Biochemist: Which surface of the Vibrio regulatory protein RfaH does this minibinder cover?
The target is MKRWFLIYCKRHEQKRAYQNLTNQKVECFYPKILVSSFSDGKAKKSEVPICPSYMFVRFDDEHGKMFSAIRSTRGVVDFIRFGSYPKEVPAALILALKSICSHEGASIEGENEGLEKHSLYSYCDKLGTIVKENNVEHREMMFVRMLSESRC
The starting binder is DDEDDDDEYYSDEDIRYLFRRVLRAIINGDPDDDDFEDGLRILRRAARDNPEFRRMFEELLEIYRSIQ

Structure prediction before any mutation:
Amino acid sequence: MKRWFLIYCKRHEQKRAYQNLTNQKVECFYPKILVSSFSDGKAKKSEVPICPSYMFVRFDDEHGKMFSAIRSTRGVVDFIRFGSYPKEVPAALILALKSICSHEGASIEGENEGLEKHSLYSYCDKLGTIVKENNVEHREMMFVRMLSESRC
Amino acid sequence: DDEDDDDEYYSDEDIRYLFRRVLRAIINGDPDDDDFEDGLRILRRAARDNPEFRRMFEELLEIYRSIQ
């Protein structure tokens, strides 16, 4: 069964990690959001990662070797853990992230089939607060806290 | 008032960098115990004088508690 996890990448090597993991057939997701700022009295929008250097990966560890293989991939530092084992990211959280990062109007209705809608809406609410935080370090902490409290 | 009066100045950017380092030590599982404890002490002091750092420090402690 494929499950989602979060990894931390080496500084400036997220693209390398993405390419290497994709070559190993690991599904990767690096969420970005549009943020508005003012420059010279004019509003600007730019696309920024919600959590720089963090990337979601999906794989099946049926034979117990994928964690080691991913951890040893060039550009990857390690999995995010709250204790001894990598933290599994709930599918509802991934779906919530995709819904807030889709600025192209892509539908996710088919992807949420079989998921508890209450969990999806709860993550969407938390993410709505997180993306409003302009300080990247504070946003990272808010996101990590949400992950630490999540349940699959 | 038994805190050490550390005269060393930490800029806001130094404090933000330290938050990131301490957070990564918690979630990547490779802290030096002395450096980790020193980091928490510095961040706690910064939190006394800055409301945003106080909120960030409370978030950090909740994360740390989740692994206890």

Structural biologist: Its second and fourth helices cover the target helix from E137 to E149, plus nearby strands and loops bearing Y8, Y54 and F82. All structures and binding effects here are computed, not measured.

Biochemist: Do F to K at position 19, E to Q at 52, E to L at 59 and L to A at 60 make a better binder?

Structural biologist: No, a worse one is predicted, with no reliable pose. F19 and L60 pack against target M141, and E59 pairs with target R145, so both nonpolar cover and a salt bridge probably suffer.

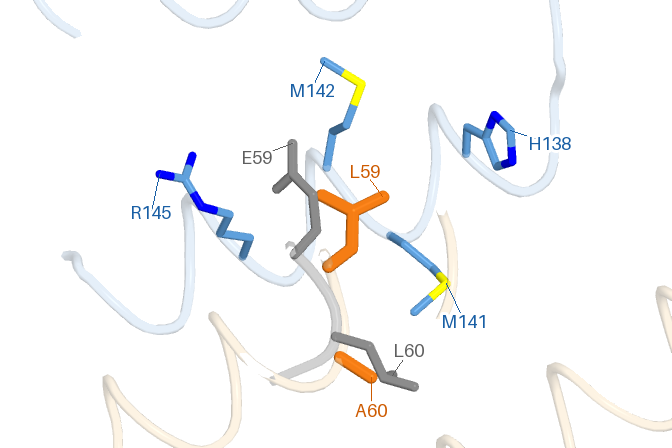
E to L at 59 and L to A at 60 near target M141 and R145, with old side chains gray, new ones orange and target residues blue. The close-ups each come from a single predicted structure, whose polar contacts are dashed; the text counts only contacts that most of the models share.

Biochemist: Is binding diminished with R to Y at position 16, L to F at 23, I to F at 27 and M to L at 56?

Structural biologist: Yes, predicted binding is diminished, and the pose is uncertain. L23 and I27 both meet target V144, where aromatic rings may be too bulky.

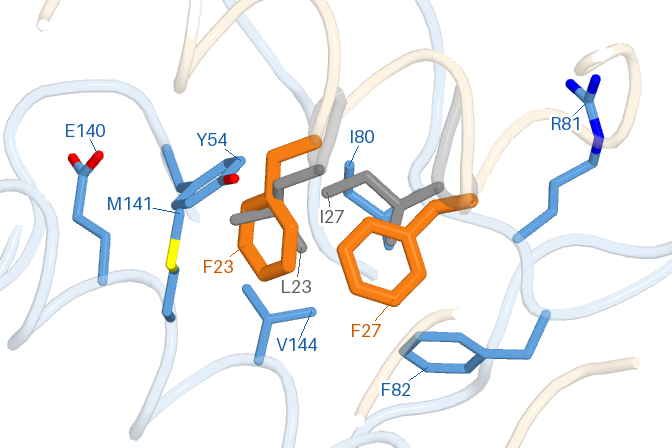
I to F at 27 and L to F at 23 near target Y54, F82 and V144.

Biochemist: Might R to W at position 24, M to D at 56, E to D at 59 and E to S at 62 weaken binding?

Structural biologist: Yes, it is predicted to be far weaker, without a dependable pose. R24 loses its charge beside target Y8, and aspartate replaces a methionine lying against target E137, inviting repulsion.

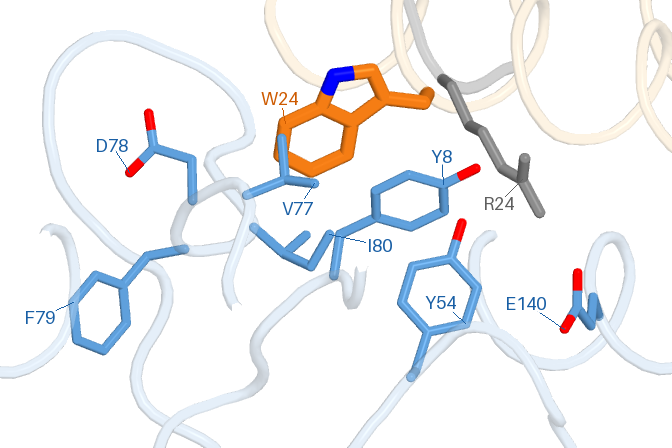
R to W at 24 near target Y8, Y54 and E140.

Biochemist: Are L to H at position 23 and I to A at 67 likely to reinforce the interaction?

Structural biologist: No, they likely undermine it, and the placement is unclear. Polar histidine may suit target M141 and V144 less than leucine does, while alanine offers target F82 less surface.

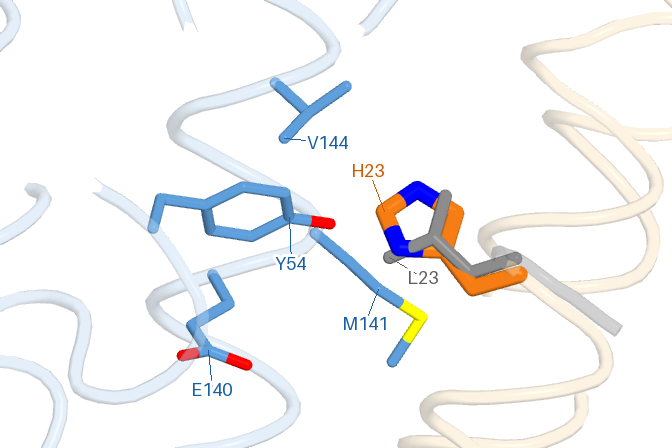
L to H at 23 near target E140, M141 and V144.

Biochemist: Would L to T at position 23 with E to D at 59 be preferred over the running best?

Structural biologist: No, the running best is predicted to bind better. No trustworthy pose emerges, but both side chains shorten, perhaps falling short of target V144 and R145, respectively.

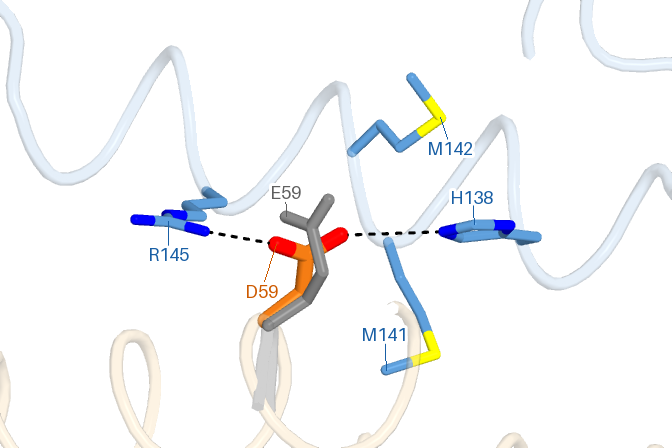
E to D at 59 near target M141 and R145.

Biochemist: Do R to K at position 16 and E to Q at 59 improve the binder?

Structural biologist: No, it is modelled as worse, with an unresolved pose. Lysine may miss R16's hydrogen bond to target N135, and neutral glutamine cannot form a salt bridge with target R145.

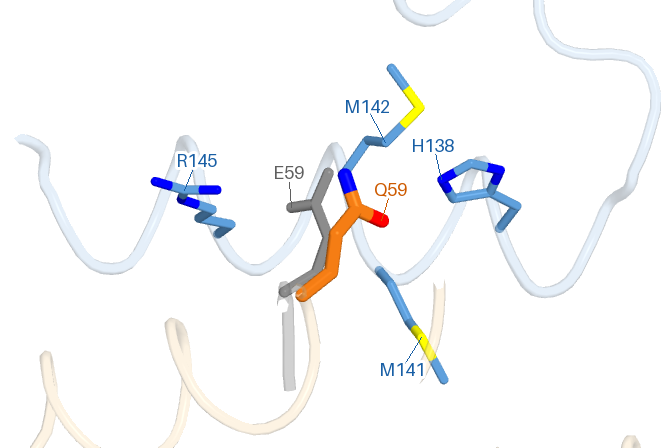
E to Q at 59 near target H138 and R145.

Biochemist: Is binding reduced with M to Y at position 56 and L to W at 60?

Structural biologist: Yes, greatly, by prediction, and no convincing pose appears. Both original residues touch target M141, which large rings may crowd.

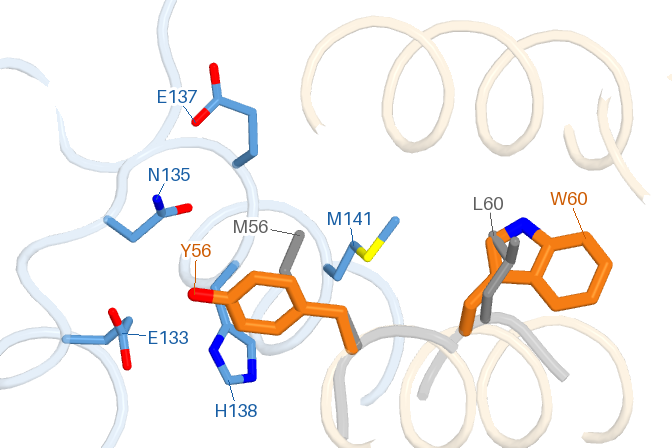
M to Y at 56 and L to W at 60, laid onto the earlier pose near target H138 and M141.

Biochemist: Could you tell me whether I to V at position 27 and N to R at 28 weaken binding?

Structural biologist: Not weaker; much stronger, the prediction says, so this becomes the running best. V27 keeps target I80, F82 and the backbone hydrogen bond to R81, but leaves Y54 and V144. R28 gives up asparagine's hydrogen bonds to target F79 and R81, only grazing V77 and R81. These losses don't explain the gain, though binder R24 now bonds to target Y8, Y54 and E140.

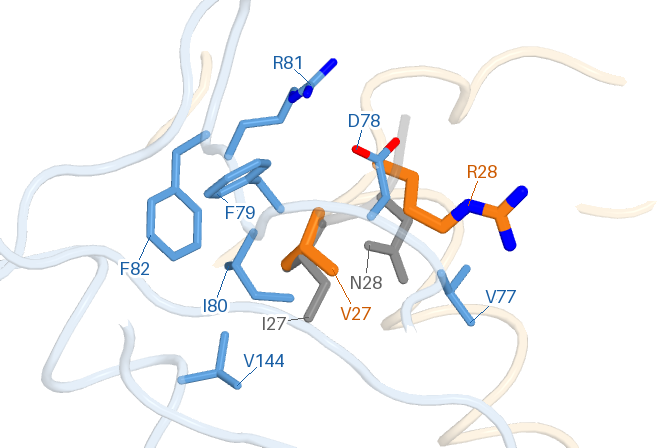
I to V at 27 and N to R at 28 near target I80, R81 and F82.

Biochemist: Should R to E at position 28, E to D at 52, E to I at 62 and I to T at 67 reinforce the interaction?

Structural biologist: No, they likely undermine it severely. E28 makes a backbone hydrogen bond to target R81, and I62 and T67 keep their partners. D52, however, loses glutamate's hydrogen bond to target N135, which may contribute.

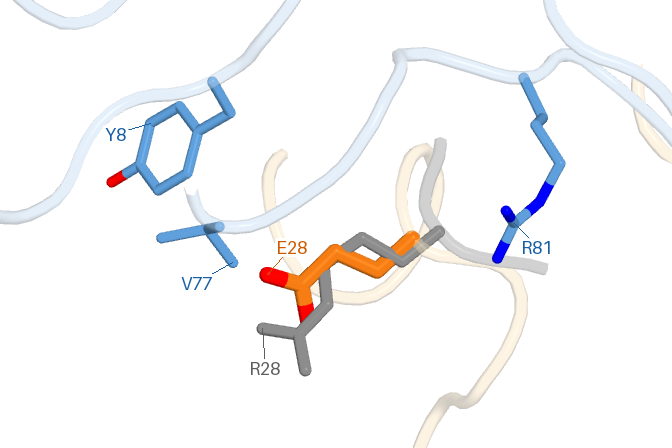
R to E at 28 near target V77 and R81.

Biochemist: Would R to D at position 24 with I to F at 67 beat the running best?

Structural biologist: No, the running best binds far better in the model. F67 still meets target F82, but D24 loses the hydrogen bonds to target Y8 and Y54 and the salt bridge to E140. Binder R20, L23 and I63 also shed contacts. That site seems to favor a long, positive side chain.

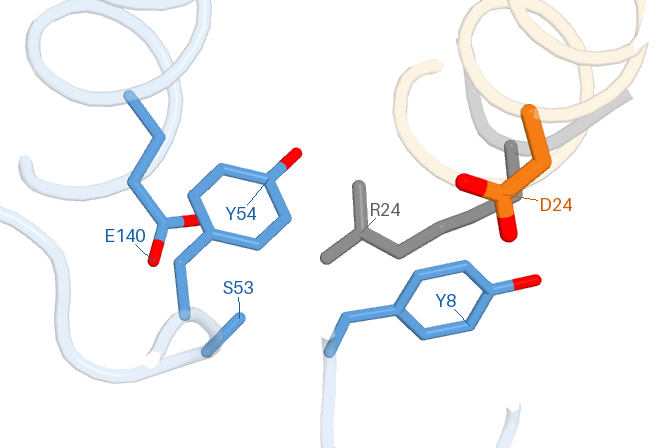
R to D at 24 near target Y8, Y54 and E140.

Biochemist: Do F to Y at position 19 and I to V at 67 make a better binder?

Structural biologist: No, a far worse one is predicted, lacking a credible pose. Valine trims the side chain against target F82, and tyrosine may bury a hydroxyl unfavorably beside target M141.

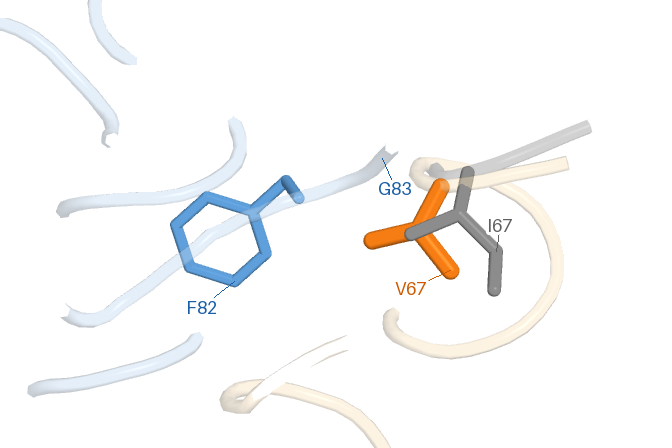
I to V at 67 near target F82 and G83.

Biochemist: Is binding diminished with F to M at position 19, R to Q at 24, M to Q at 56 and I to A at 63?

Structural biologist: Yes, sharply, in the prediction, and the pose is doubtful. Q24 cannot pair ionically with target E140, and A63 probably leaves a gap against target F82 and V144.

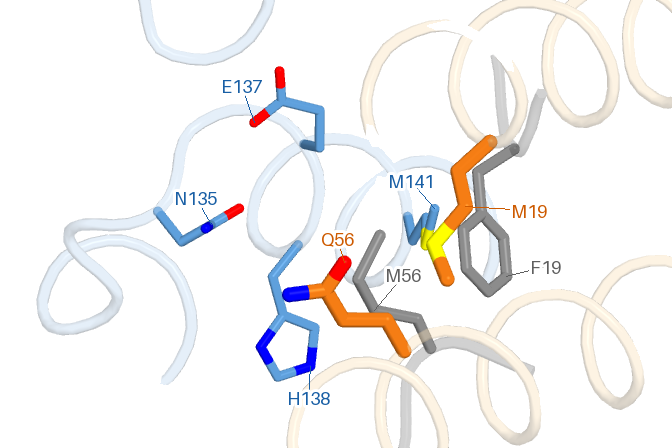
M to Q at 56 and F to M at 19 near target E137, H138 and M141.

Biochemist: Might E to V at position 62 and I to A at 67 make a weaker binder?

Structural biologist: No, a stronger one is predicted, and both substitutions carry forward. V62 still lies against target R145, and A67 against F82. Binder I63 gains target M141 and binder R28 settles against target V77, suggesting a closer fit. A67 also appeared in a losing mutant, where H23 may have been the problem.

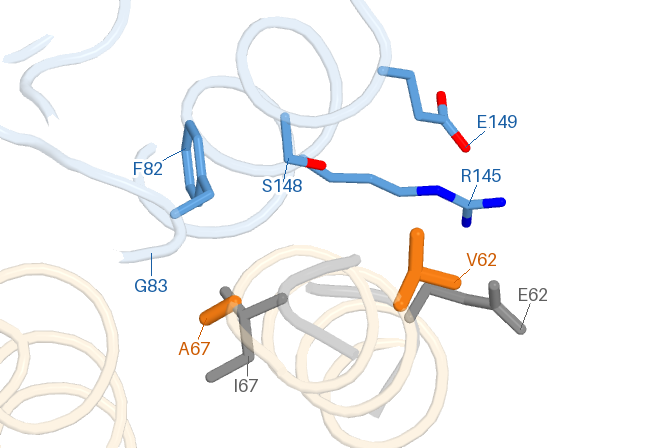
I to A at 67 and E to V at 62 near target F82 and R145.

Biochemist: Are L to F at position 23, M to N at 56, E to Q at 59 and A to L at 67 likely to reinforce binding?

Structural biologist: No, they likely weaken it greatly. F23 and L67 keep their partners, and N56 hydrogen-bonds to target N135 and H138. But Q59 leaves target M142 and R145, binder V27 loses its backbone bond, and binder L60 leaves target M141. New polar contacts apparently cannot compensate.

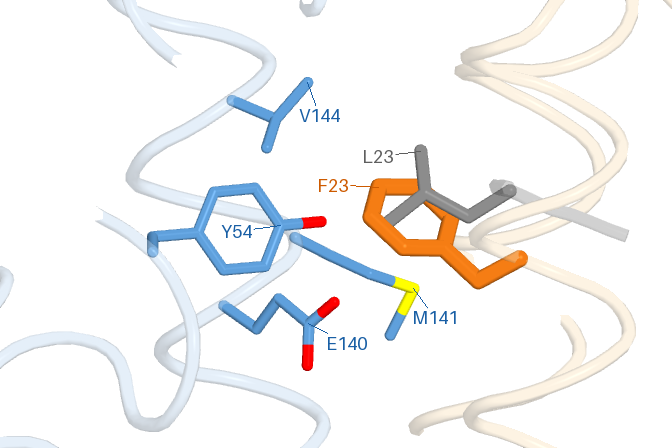
L to F at 23 near target E140, M141 and V144.

Biochemist: Would R to L at position 16 with Y to E at 17 be preferred?

Structural biologist: No; neither design is predicted to bind appreciably better, so the running best stays. Leucine rests on target E137 as arginine does, and position 17 makes no lasting contact either way. Binder R20 loses its salt bridge to E137 at little apparent cost.

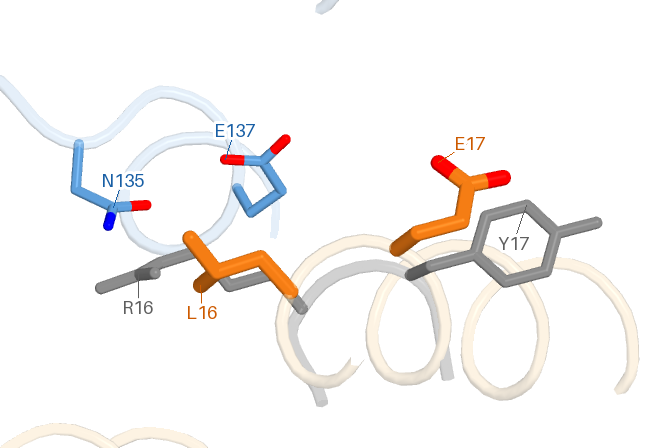
R to L at 16 and Y to E at 17 near target N135 and E137.

Biochemist: Do R to L at position 16, E to R at 52, F to L at 57 and S to N at 66 improve the binder?

Structural biologist: Yes, by prediction, and all join the running best. R52 replaces a like-charge encounter with target E133 by a salt bridge, and hydrogen-bonds to H138. N66 trades target F82 for a hydrogen bond to S148. L16 keeps target E137, and L57 makes no stable contact. The new polar pairings plausibly help, but neither is isolated.

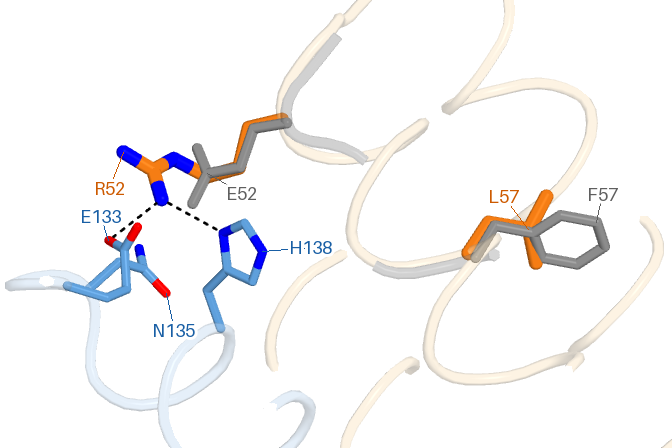
E to R at 52 and F to L at 57 near target E133, N135 and H138.

Biochemist: Is binding diminished with L to E at position 16, I to V at 26, L to F at 60 and I to G at 63?

Structural biologist: Yes, predicted binding falls steeply, with no assured pose. Glycine removes I63's packing on target F82, M141, V144 and R145 and can destabilize a helix. E16 may also repel target E137.

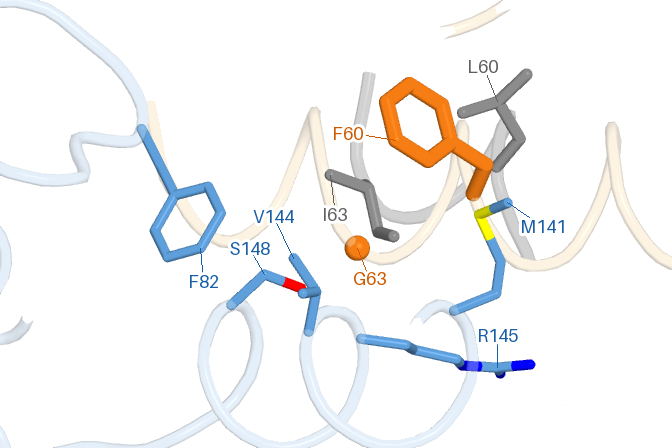
I to G at 63 and L to F at 60, laid onto the earlier pose near target F82, M141 and V144.

Biochemist: Could L to K at position 23, R to V at 24, D to E at 30 and E to F at 59 weaken binding?

Structural biologist: Yes, it is expected to be much weaker, and the pose is unreliable. Lysine brings charge toward target M141 and V144, while V24 and F59 cannot make the salt bridges to target E140 and R145.

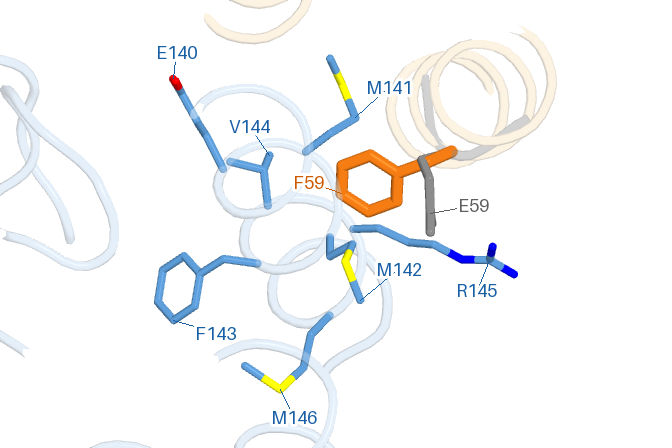
E to F at 59, laid onto the earlier pose near target M141, M142 and R145.

Biochemist: Are L to Q at position 16 and L to F at 23 likely to reinforce the interaction?

Structural biologist: No, they likely undermine it. Q16 only brushes target E137. F23 swaps target E140 for Y54, and binder R24 loses both, suggesting that the ring displaces it. A new salt bridge from binder R28 to target D78 seems insufficient.

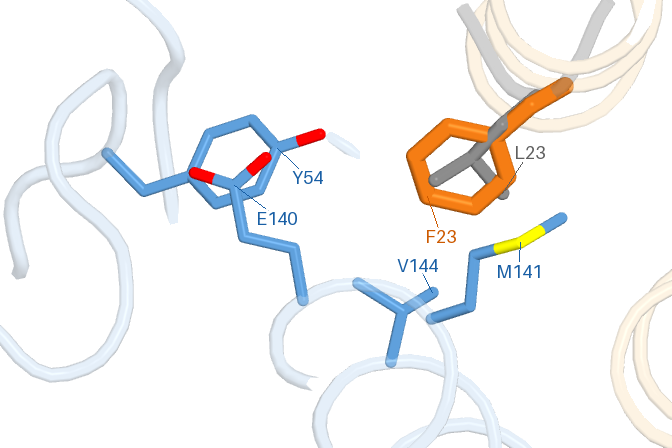
L to F at 23 near target Y54, E140 and V144.

Biochemist: Which design is best overall, and what does this target want?

Structural biologist: The mutant that introduces R52, with a confidently modelled interface and far better predicted binding than the start.
Its sequence is DDEDDDDEYYSDEDILYLFRRVLRAIVRGDPDDDDFEDGLRILRRAARDNPRFRRMLEELLVIYRNAQ

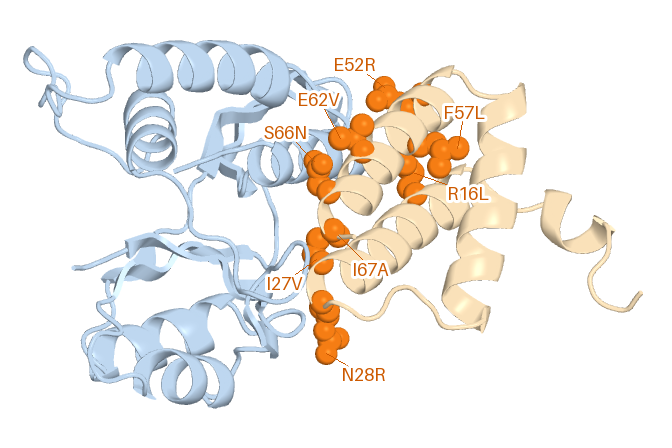
The final complex, with the target pale blue, the binder pale orange and side chains differing from the start as orange spheres.

Structural biologist: The predictions favor a nonpolar core, with binder F19, L23, L60 and I63 around target M141, M56 against target E137 and H138, and compact V27 and A67 against target F82. Around it they favor complementary polar partners: binder R24 for target Y8, Y54 and E140, R52 for target E133, E59 for target R145, and N66 for target S148. Binder position 16 accepts leucine or arginine, and 62 accepts valine.

They disfavor aromatic or polar residues at 23, larger rings at 56 and 60, shrinking 63, and replacing R24 or E59. Since the substitutions all come in groups, each single-position preference remains an inference.